Q: How does an antibody grip a helix whose greasy side chains sit among positive and negative charges? That is the problem at this site on an AsnC family protein from Tropicibacter.

The target sequence is: MTCVFIQIRCKPGTAYRVAGDIALREIHSELYSTSGEYDLLVKLYIPEGEDVGKYINDQLLDIEGIERTLTTLTFRAF

The starting antibody Fv is: VH: QVQLVQSGAELKKPGASVKLSCKASGYTFTKYLYSWVKQATGQGLEWIGEIASNKSFLYYNEKFKGRATLTADKSTSTAYMELRSLRSEDSAVYFCARQENRIGLSIWGTGTTVTVSS VL: DIQMTQSPSSLSASVGDRVTITCKASDHIGHYLAWYQQKPGQAPRLLISGASTLQTGVPSRFSGSGTGKDYTLTISSLQPEDFATYYCQQDISAPVTFGGGTKVEIK

Here is the predicted structure of the unmutated complex.
Amino acid sequence: MTCVFIQIRCKPGTAYRVAGDIALREIHSELYSTSGEYDLLVKLYIPEGEDVGKYINDQLLDIEGIERTLTTLTFRAF
Amino acid sequence: QVQLVQSGAELKKPGASVKLSCKASGYTFTKYLYSWVKQATGQGLEWIGEIASNKSFLYYNEKFKGRATLTADKSTSTAYMELRSLRSEDSAVYFCARQENRIGLSIWGTGTTVTVSS
Amino acid sequence: DIQMTQSPSSLSASVGDRVTITCKASDHIGHYLAWYQQKPGQAPRLLISGASTLQTGVPSRFSGSGTGKDYTLTISSLQPEDFATYYCQQDISAPVTFGGGTKVEIK
Repeated sequence: MTCVFIQIRCKPGTAYRVAGDIALREIHSELYSTSGEYDLLVKLYIPEGEDVGKYINDQLLDIEGIERTLTTLTFRAF
Repeated sequence: QVQLVQSGAELKKPGASVKLSCKASGYTFTKYLYSWVKQATGQGLEWIGEIASNKSFLYYNEKFKGRATLTADKSTSTAYMELRSLRSEDSAVYFCARQENRIGLSIWGTGTTVTVSS
Repeated sequence: DIQMTQSPSSLSASVGDRVTITCKASDHIGHYLAWYQQKPGQAPRLLISGASTLQTGVPSRFSGSGTGKDYTLTISSLQPEDFATYYCQQDISAPVTFGGGTKVEIK
């Protein structure tokens, strides 16, 4: 499993509904609202051998209200 | 086929608690959020809160926070609302409803009447 | 919190009349606007989603319009079975809020 963080920028006012949609996908280990340029932070684990970009797109592509995502791969937890 | 079946009417005294059930049938319970809505006699609709069927998402109207508890049980396809420290103002019909983003409250339960009287 | 102001609170109309109900949001809600019909002793029924999308099984005489903060439900030719209370609802953010309702009475 590869740990990945996704920052999500939502259309103005839509972060609550985007968070609900993500929660129903059951892909995240943690989901937070955040301040700054992005509105949500998702922590999730991707199965070994999966195409990371495709996996994320398959889960998020049809969620209304997402304007932008920034994916951060991780290499090691301490 | 697609429906939400709510538990029967409740008669309670002030200070008691009530736990209402909302059982889904005819569709996949785990794909939706479930909202709870209060309607006092002759009054409008007031949102209490909503919960994801997998319990990973939960939000309360501040008016009910601290007294309302929403839960869900995937194995029985049932959403629950518990309301504590009942008062006469809590006498109302309580609906559960299936929330779908982009759609709204697409399926409503039949409602449960709660009567709080001394 | 986003308040939904619905008007009128009640109206009387004849069968065949065009009926218009308005709903104003205190902040921009885009297409996150739904309309419900509730008959006495029954649960609400979803009529319109996304401000303008008619739900399956809802007669085509019902239509919704609006954007931003101002929304309208129209019944193009009122029928006897349309005697009910109608509610608008925003669900863009929590707390989810409803308009105060419009009771439609048939003369």

A: It has to cover the nonpolar surface while finding partners for any charges it buries. The structures here are computed, and each replacement's effect is inferred from the predicted interface, not measured. H: and L: mark the binder's heavy and light chains, unprefixed residues are the target's, and numbering is sequential along each chain.

Q: The starting Fv is the working design. In CDR-H2, H:S56 hydrogen-bonds to the A23 backbone, and in CDR-L3, the L:D91 backbone bonds to R17. Is H:S56R with L:D91A positive, negative or null for predicted affinity?

A: Negative, most likely. The arginine shifts to H28, and the alanine keeps the backbone bond, but H:Q99 leaves R17. Removing a negative charge near R17 may contribute.

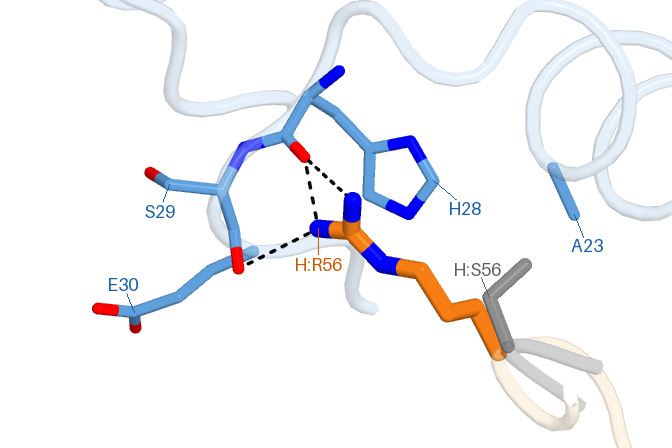
H:S56R is shown near A23 and H28, with the old side chain gray, the new one orange and target residues blue. Each close-up shows one of several predicted models, with close polar atoms joined by dashes; only those that persist from model to model count as bonds in the text.

Q: In CDR-H3, H:N101 touches and hydrogen-bonds to R17 and D21, while H:R102 rests against E64. After H:N101S and H:R102K, is modelled binding tighter or weaker?

A: Weaker, it seems. The serine keeps only the D21 bond, and the lysine moves to the D62 backbone. Serine may be too short to span R17 and D21.

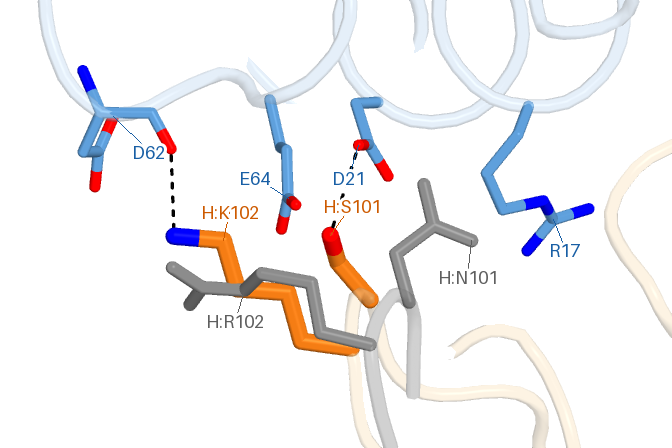
H:N101S and H:R102K are shown with R17, D21, D62 and E64.

Q: H:L33 in CDR-H1 touches L24, and H:F57 in CDR-H2 covers Y16, A19, G20 and A23. Is H:L33M with H:F57V an upgrade?

A: No, it's a predicted downgrade. Methionine reaches G20 as well as L24, but valine makes no lasting contact. The small side chains here probably leave a flat patch that suits a ring.

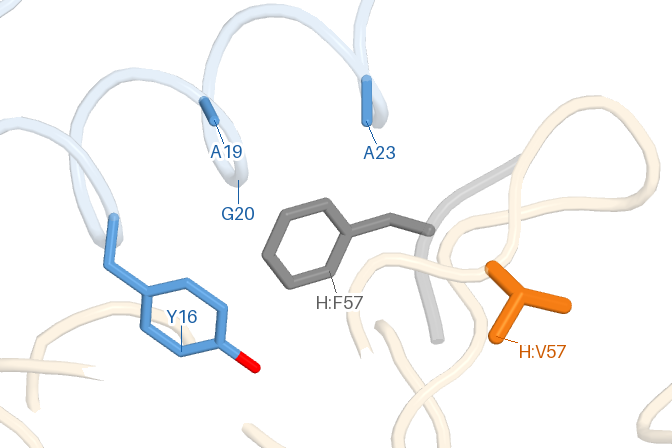
H:F57V is shown with Y16, A19, G20 and A23.

Q: H:E50 in CDR-H2 touches and hydrogen-bonds to Y16 and forms a salt bridge with R17. How does H:E50L rate, together with H:L33R at the L24 contact?

A: Strongly negative, by prediction. No reliable binding arrangement emerges. Taking away R17's partner while adding a positive charge nearby is a plausible cause.

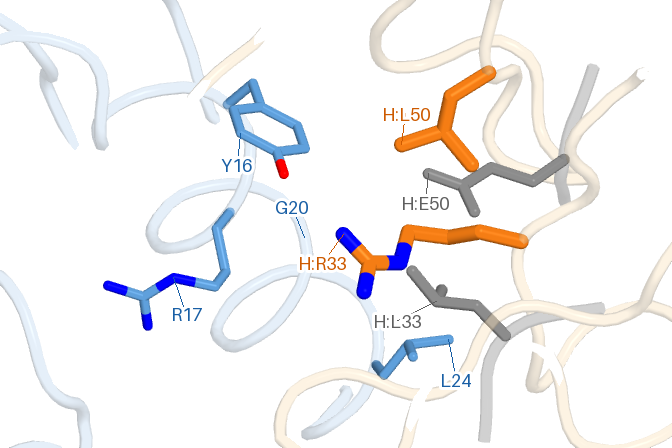
H:L33R and H:E50L are shown with Y16, R17, G20 and L24.

Q: L:A94 in CDR-L3 lies against Y16, as H:L33 does against L24. Do H:L33I and L:A94V tighten or loosen modelled binding?

A: They appear to loosen it greatly, leaving the binder's placement uncertain. Both new side chains branch next to the backbone and might crowd a close fit.

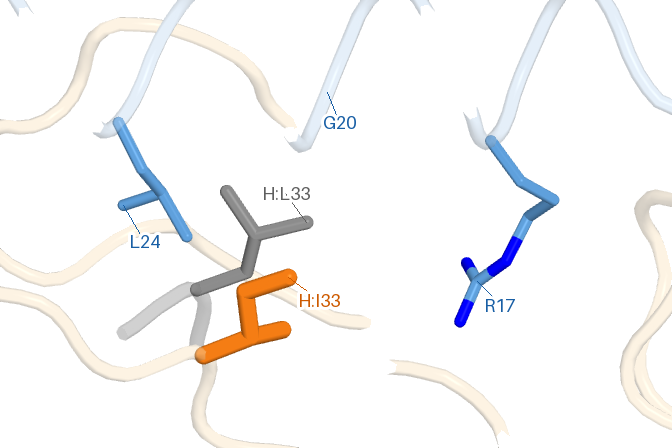
H:L33I is shown with R17, G20 and L24.

Q: Is H:L33V with H:E50R, changing the contacts with L24, Y16 and R17, an upgrade?

A: No, it's a large predicted downgrade, with no trustworthy structure to inspect. An arginine in the glutamate's place would be expected to repel R17.

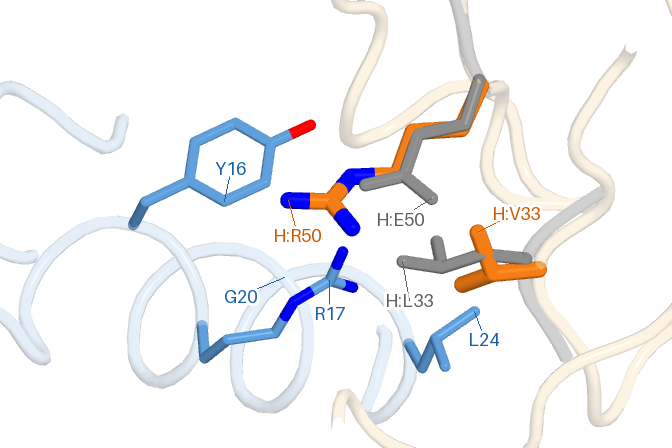
H:L33V and H:E50R are laid onto the earlier design's pose beside Y16, R17, G20 and L24.

Q: H:N54 in CDR-H2 hydrogen-bonds to E26 and the A23 backbone, and L:Y32 in CDR-L1 covers T14 and R17. How does H:N54D with L:Y32E rate?

A: Negative, by prediction. The aspartate only grazes H28 and the glutamate only grazes R17, although L:D91 gains a salt bridge to R17. Aspartate lacks asparagine's hydrogen-bond donor and may be repelled by E26.

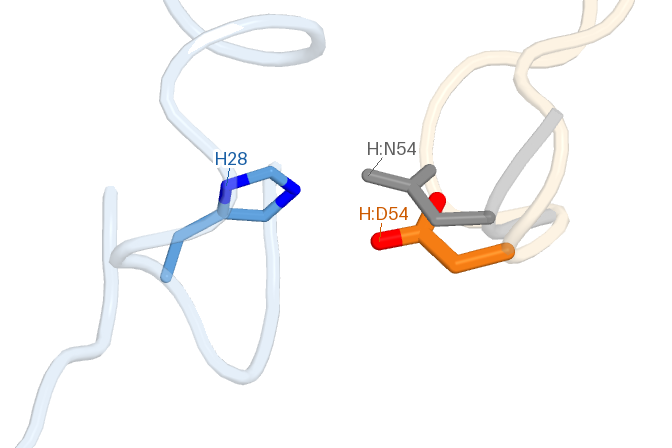
H:N54D is shown near H28, with the old binder laid onto the new pose.

Q: With H:N54G and L:Y32S at those same contacts, does the binder hold more or less tightly?

A: Less tightly, the prediction suggests. Glycine hardly reaches E26, and while serine hydrogen-bonds to R17, L:D91 loses its bond there. Neither replacement adds charge, so losing the amide and the ring may be costly in itself.

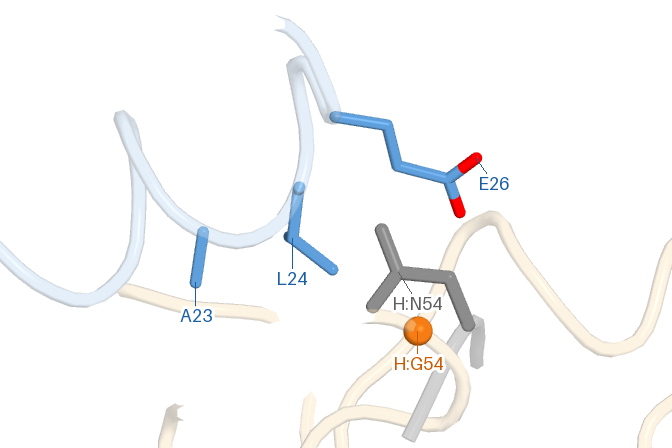
H:N54G is shown with A23, L24 and E26.

Q: In CDR-L3, L:I92 sits on G13 and T14, and L:S93 brushes G13 and Y16. Does L:I92Y with L:S93I improve on the working design?

A: No, it's a computed step down. Tyrosine takes T14 and the new isoleucine takes G13. The light chain gains polar contacts with E64 and R17, but heavy-chain bonds to E26 and A23 disappear, perhaps because the bulkier loop shifts the binder.

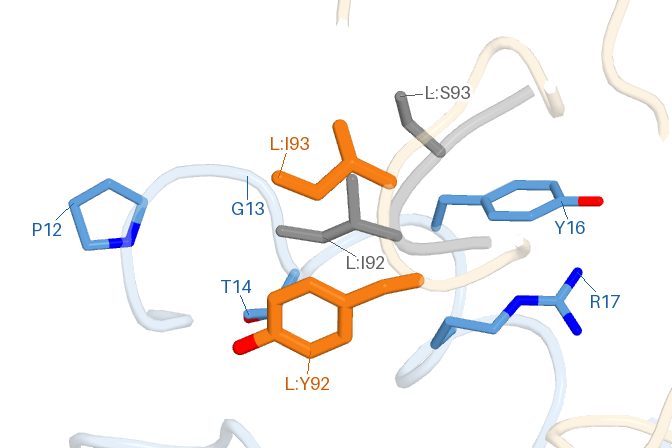
L:I92Y and L:S93I are shown with G13, T14, Y16 and R17.

Q: H:Y59 in CDR-H2 leans on Y16, and L:H31 in CDR-L1 hydrogen-bonds to E64. How do H:Y59F and L:H31N rate for predicted affinity?

A: Positive, most likely, and both enter the working design. Phenylalanine stays on Y16, asparagine has no stable contact, and H:Q99 gains a hydrogen bond to R17. The hydroxyl and the histidine's bond look dispensable, though neither replacement can be credited alone.

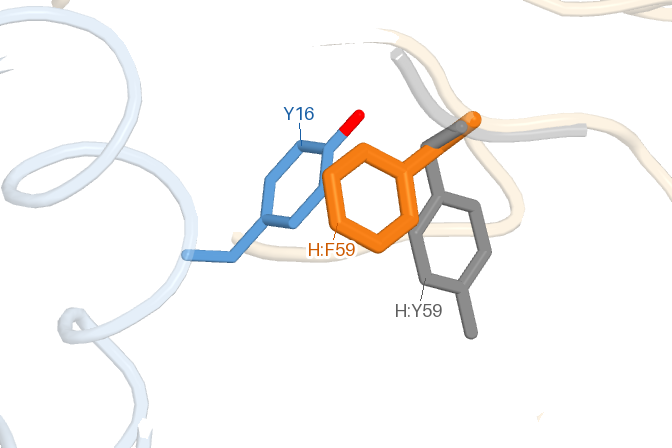
H:Y59F is shown with Y16.

Q: H:E50 and L:Y32 both contact R17. After H:E50D and L:Y32R, is modelled binding stronger or weaker?

A: Far weaker, it seems, and the complex has no dependable geometry. Aspartate keeps the charge but may fall short of Y16 and R17, while arginine may repel R17.

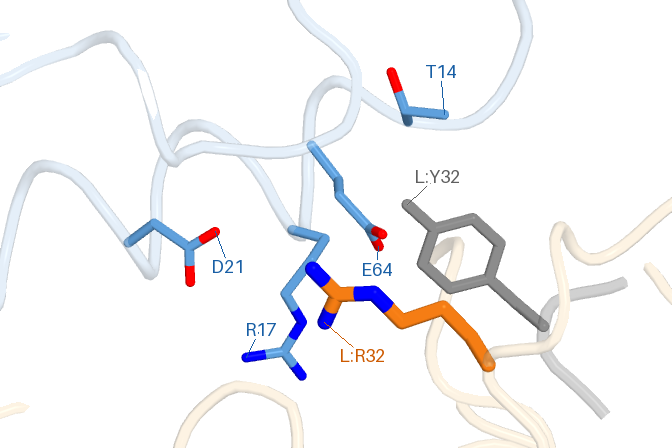
L:Y32R is shown with T14, R17, D21 and E64.

Q: Is H:L33S, at the L24 contact, with L:I92L, at the G13 and T14 contact, an upgrade?

A: No, it's a steep predicted downgrade. The new leucine keeps both contacts, but serine scarcely meets L24, and H:E50 no longer presses on Y16. Lost nonpolar cover over L24 is the likelier cause.

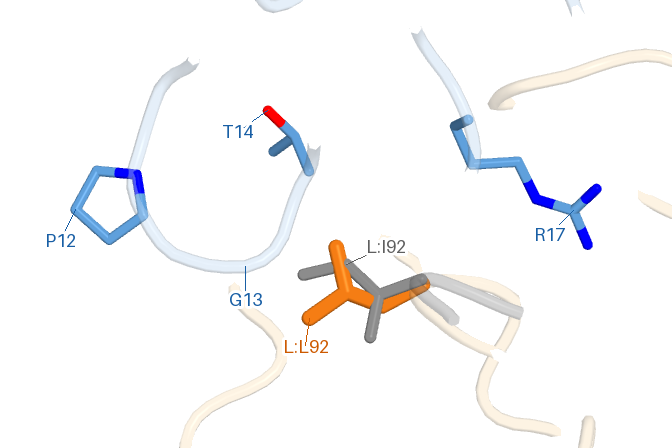
L:I92L is shown with P12, G13, T14 and R17.

Q: H:S53 in CDR-H2 skims L24. How does H:S53N rate, paired with L:I92F over G13 and T14?

A: Negative, by prediction. The new asparagine bonds to E26, but H:N54 lets go of it, and phenylalanine keeps only G13. The variant seems to trade one E26 bond for another while giving up a T14 contact.

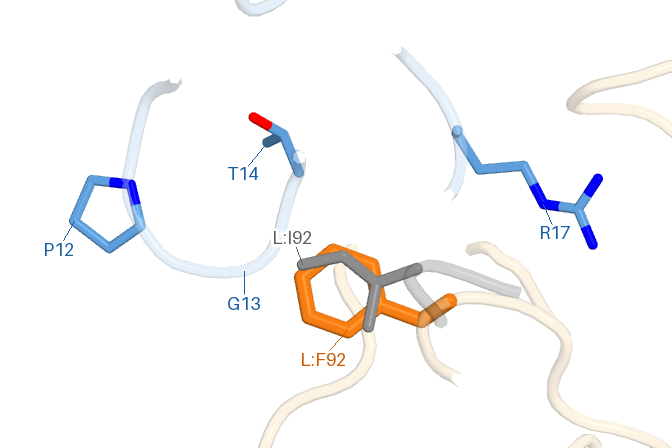
L:I92F is shown with P12, G13, T14 and R17.

Q: H:K31 in CDR-H1 grazes L24, and L:Y32 still covers T14 and R17. Do H:K31H and L:Y32S strengthen or weaken modelled binding?

A: They apparently weaken it. Histidine stays marginal, serine finds no steady partner this time, and H:N54 loses its hydrogen bonds. The missing tyrosine ring is again a suspect.

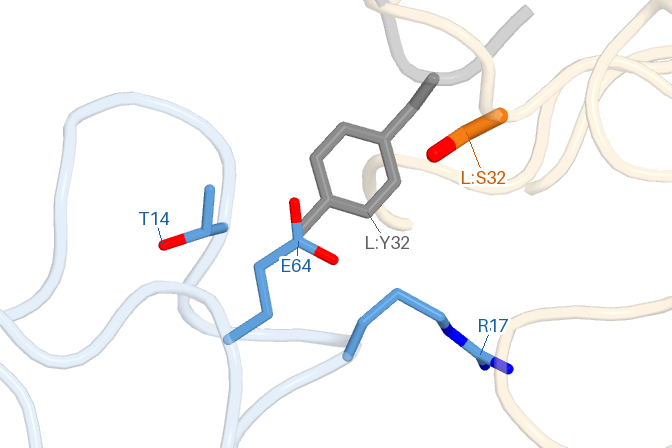
L:Y32S is shown with T14, R17 and E64.

Q: H:S56 bonds to the A23 backbone, and H:R102 rests on E64. Is H:S56Q with H:R102N an upgrade?

A: Yes, it's a predicted upgrade, and both join the working design. Glutamine only brushes A23, E26 and H28, asparagine stays against E64, and H:Q99 loses its bond to R17. These contacts don't explain the gain.

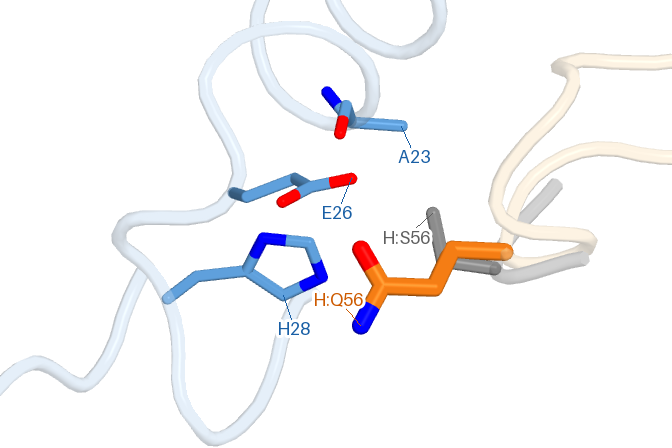
H:S56Q is shown with A23, E26 and H28.

Q: H:F59 lies on Y16, while H:N101 now touches R17 and bonds to D21 and the E64 backbone. How do H:F59Y and H:N101T rate for predicted affinity?

A: Negative, most likely. Tyrosine still meets Y16, but threonine holds only D21. Like serine, it probably lacks asparagine's reach, though the restored hydroxyl on H:Y59 could also matter.

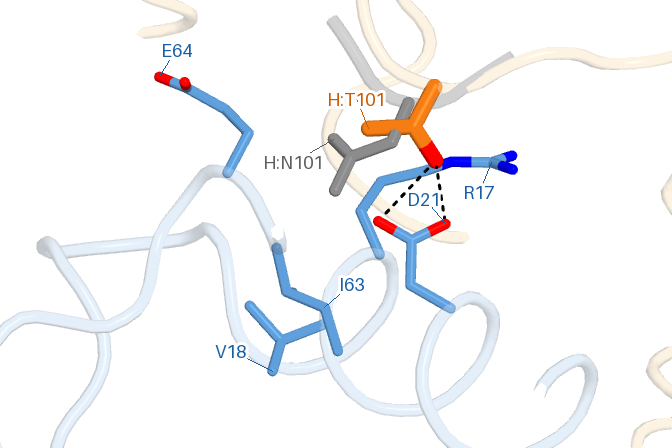
H:N101T is shown with R17, D21 and E64.

Q: With H:L33G at the L24 contact and L:A94R at the Y16 contact, is modelled binding tighter or looser?

A: Much looser, it seems, with no credible placement on the target. Glycine probably leaves L24 uncovered, and arginine may crowd Y16 or repel R17.

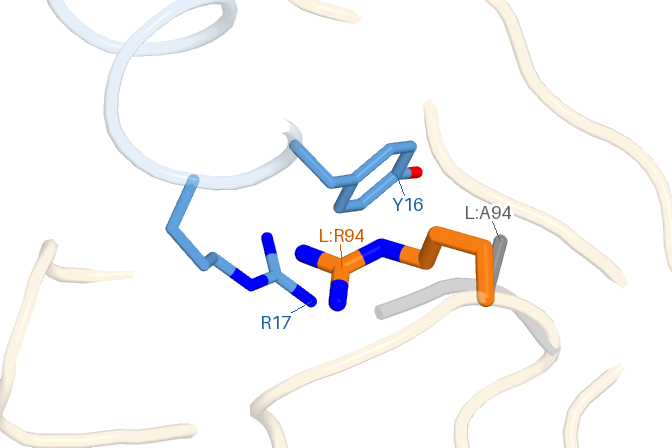
L:A94R is laid onto the earlier design's pose beside Y16 and R17.

Q: Which design comes out best overall?

A: The one carrying H:S56Q, H:Y59F, H:R102N and L:H31N. It is predicted to bind better than the start, with moderate confidence in its interface.

Its sequence is: VH: QVQLVQSGAELKKPGASVKLSCKASGYTFTKYLYSWVKQATGQGLEWIGEIASNKQFLFYNEKFKGRATLTADKSTSTAYMELRSLRSEDSAVYFCARQENNIGLSIWGTGTTVTVSS VL: DIQMTQSPSSLSASVGDRVTITCKASDHIGNYLAWYQQKPGQAPRLLISGASTLQTGVPSRFSGSGTGKDYTLTISSLQPEDFATYYCQQDISAPVTFGGGTKVEIK

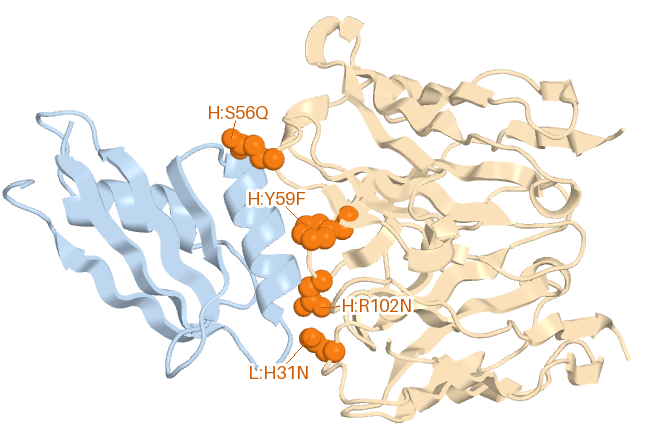
The final complex is shown with the target pale blue, the binder pale orange and the side chains that differ from the start as orange spheres.

Q: What does this target want from a binder?

A: The predictions favor surrounding Y16 and R17, with glutamate at H:50, aromatic rings at H:57, H:59 and L:32, and a small alanine at L:94. They also favor leucine at H:33 against L24, isoleucine at L:92 over G13 and T14, and asparagines at H:54 and H:101 to bond with E26, D21 and the target backbone. Neutral amides are accommodated at H:56, H:102 and L:31.

They disfavor positive charge near R17, negative charge near E26, loss of the rings, and reshaping H:L33. Because every variant pairs replacements, each single-position preference remains an inference.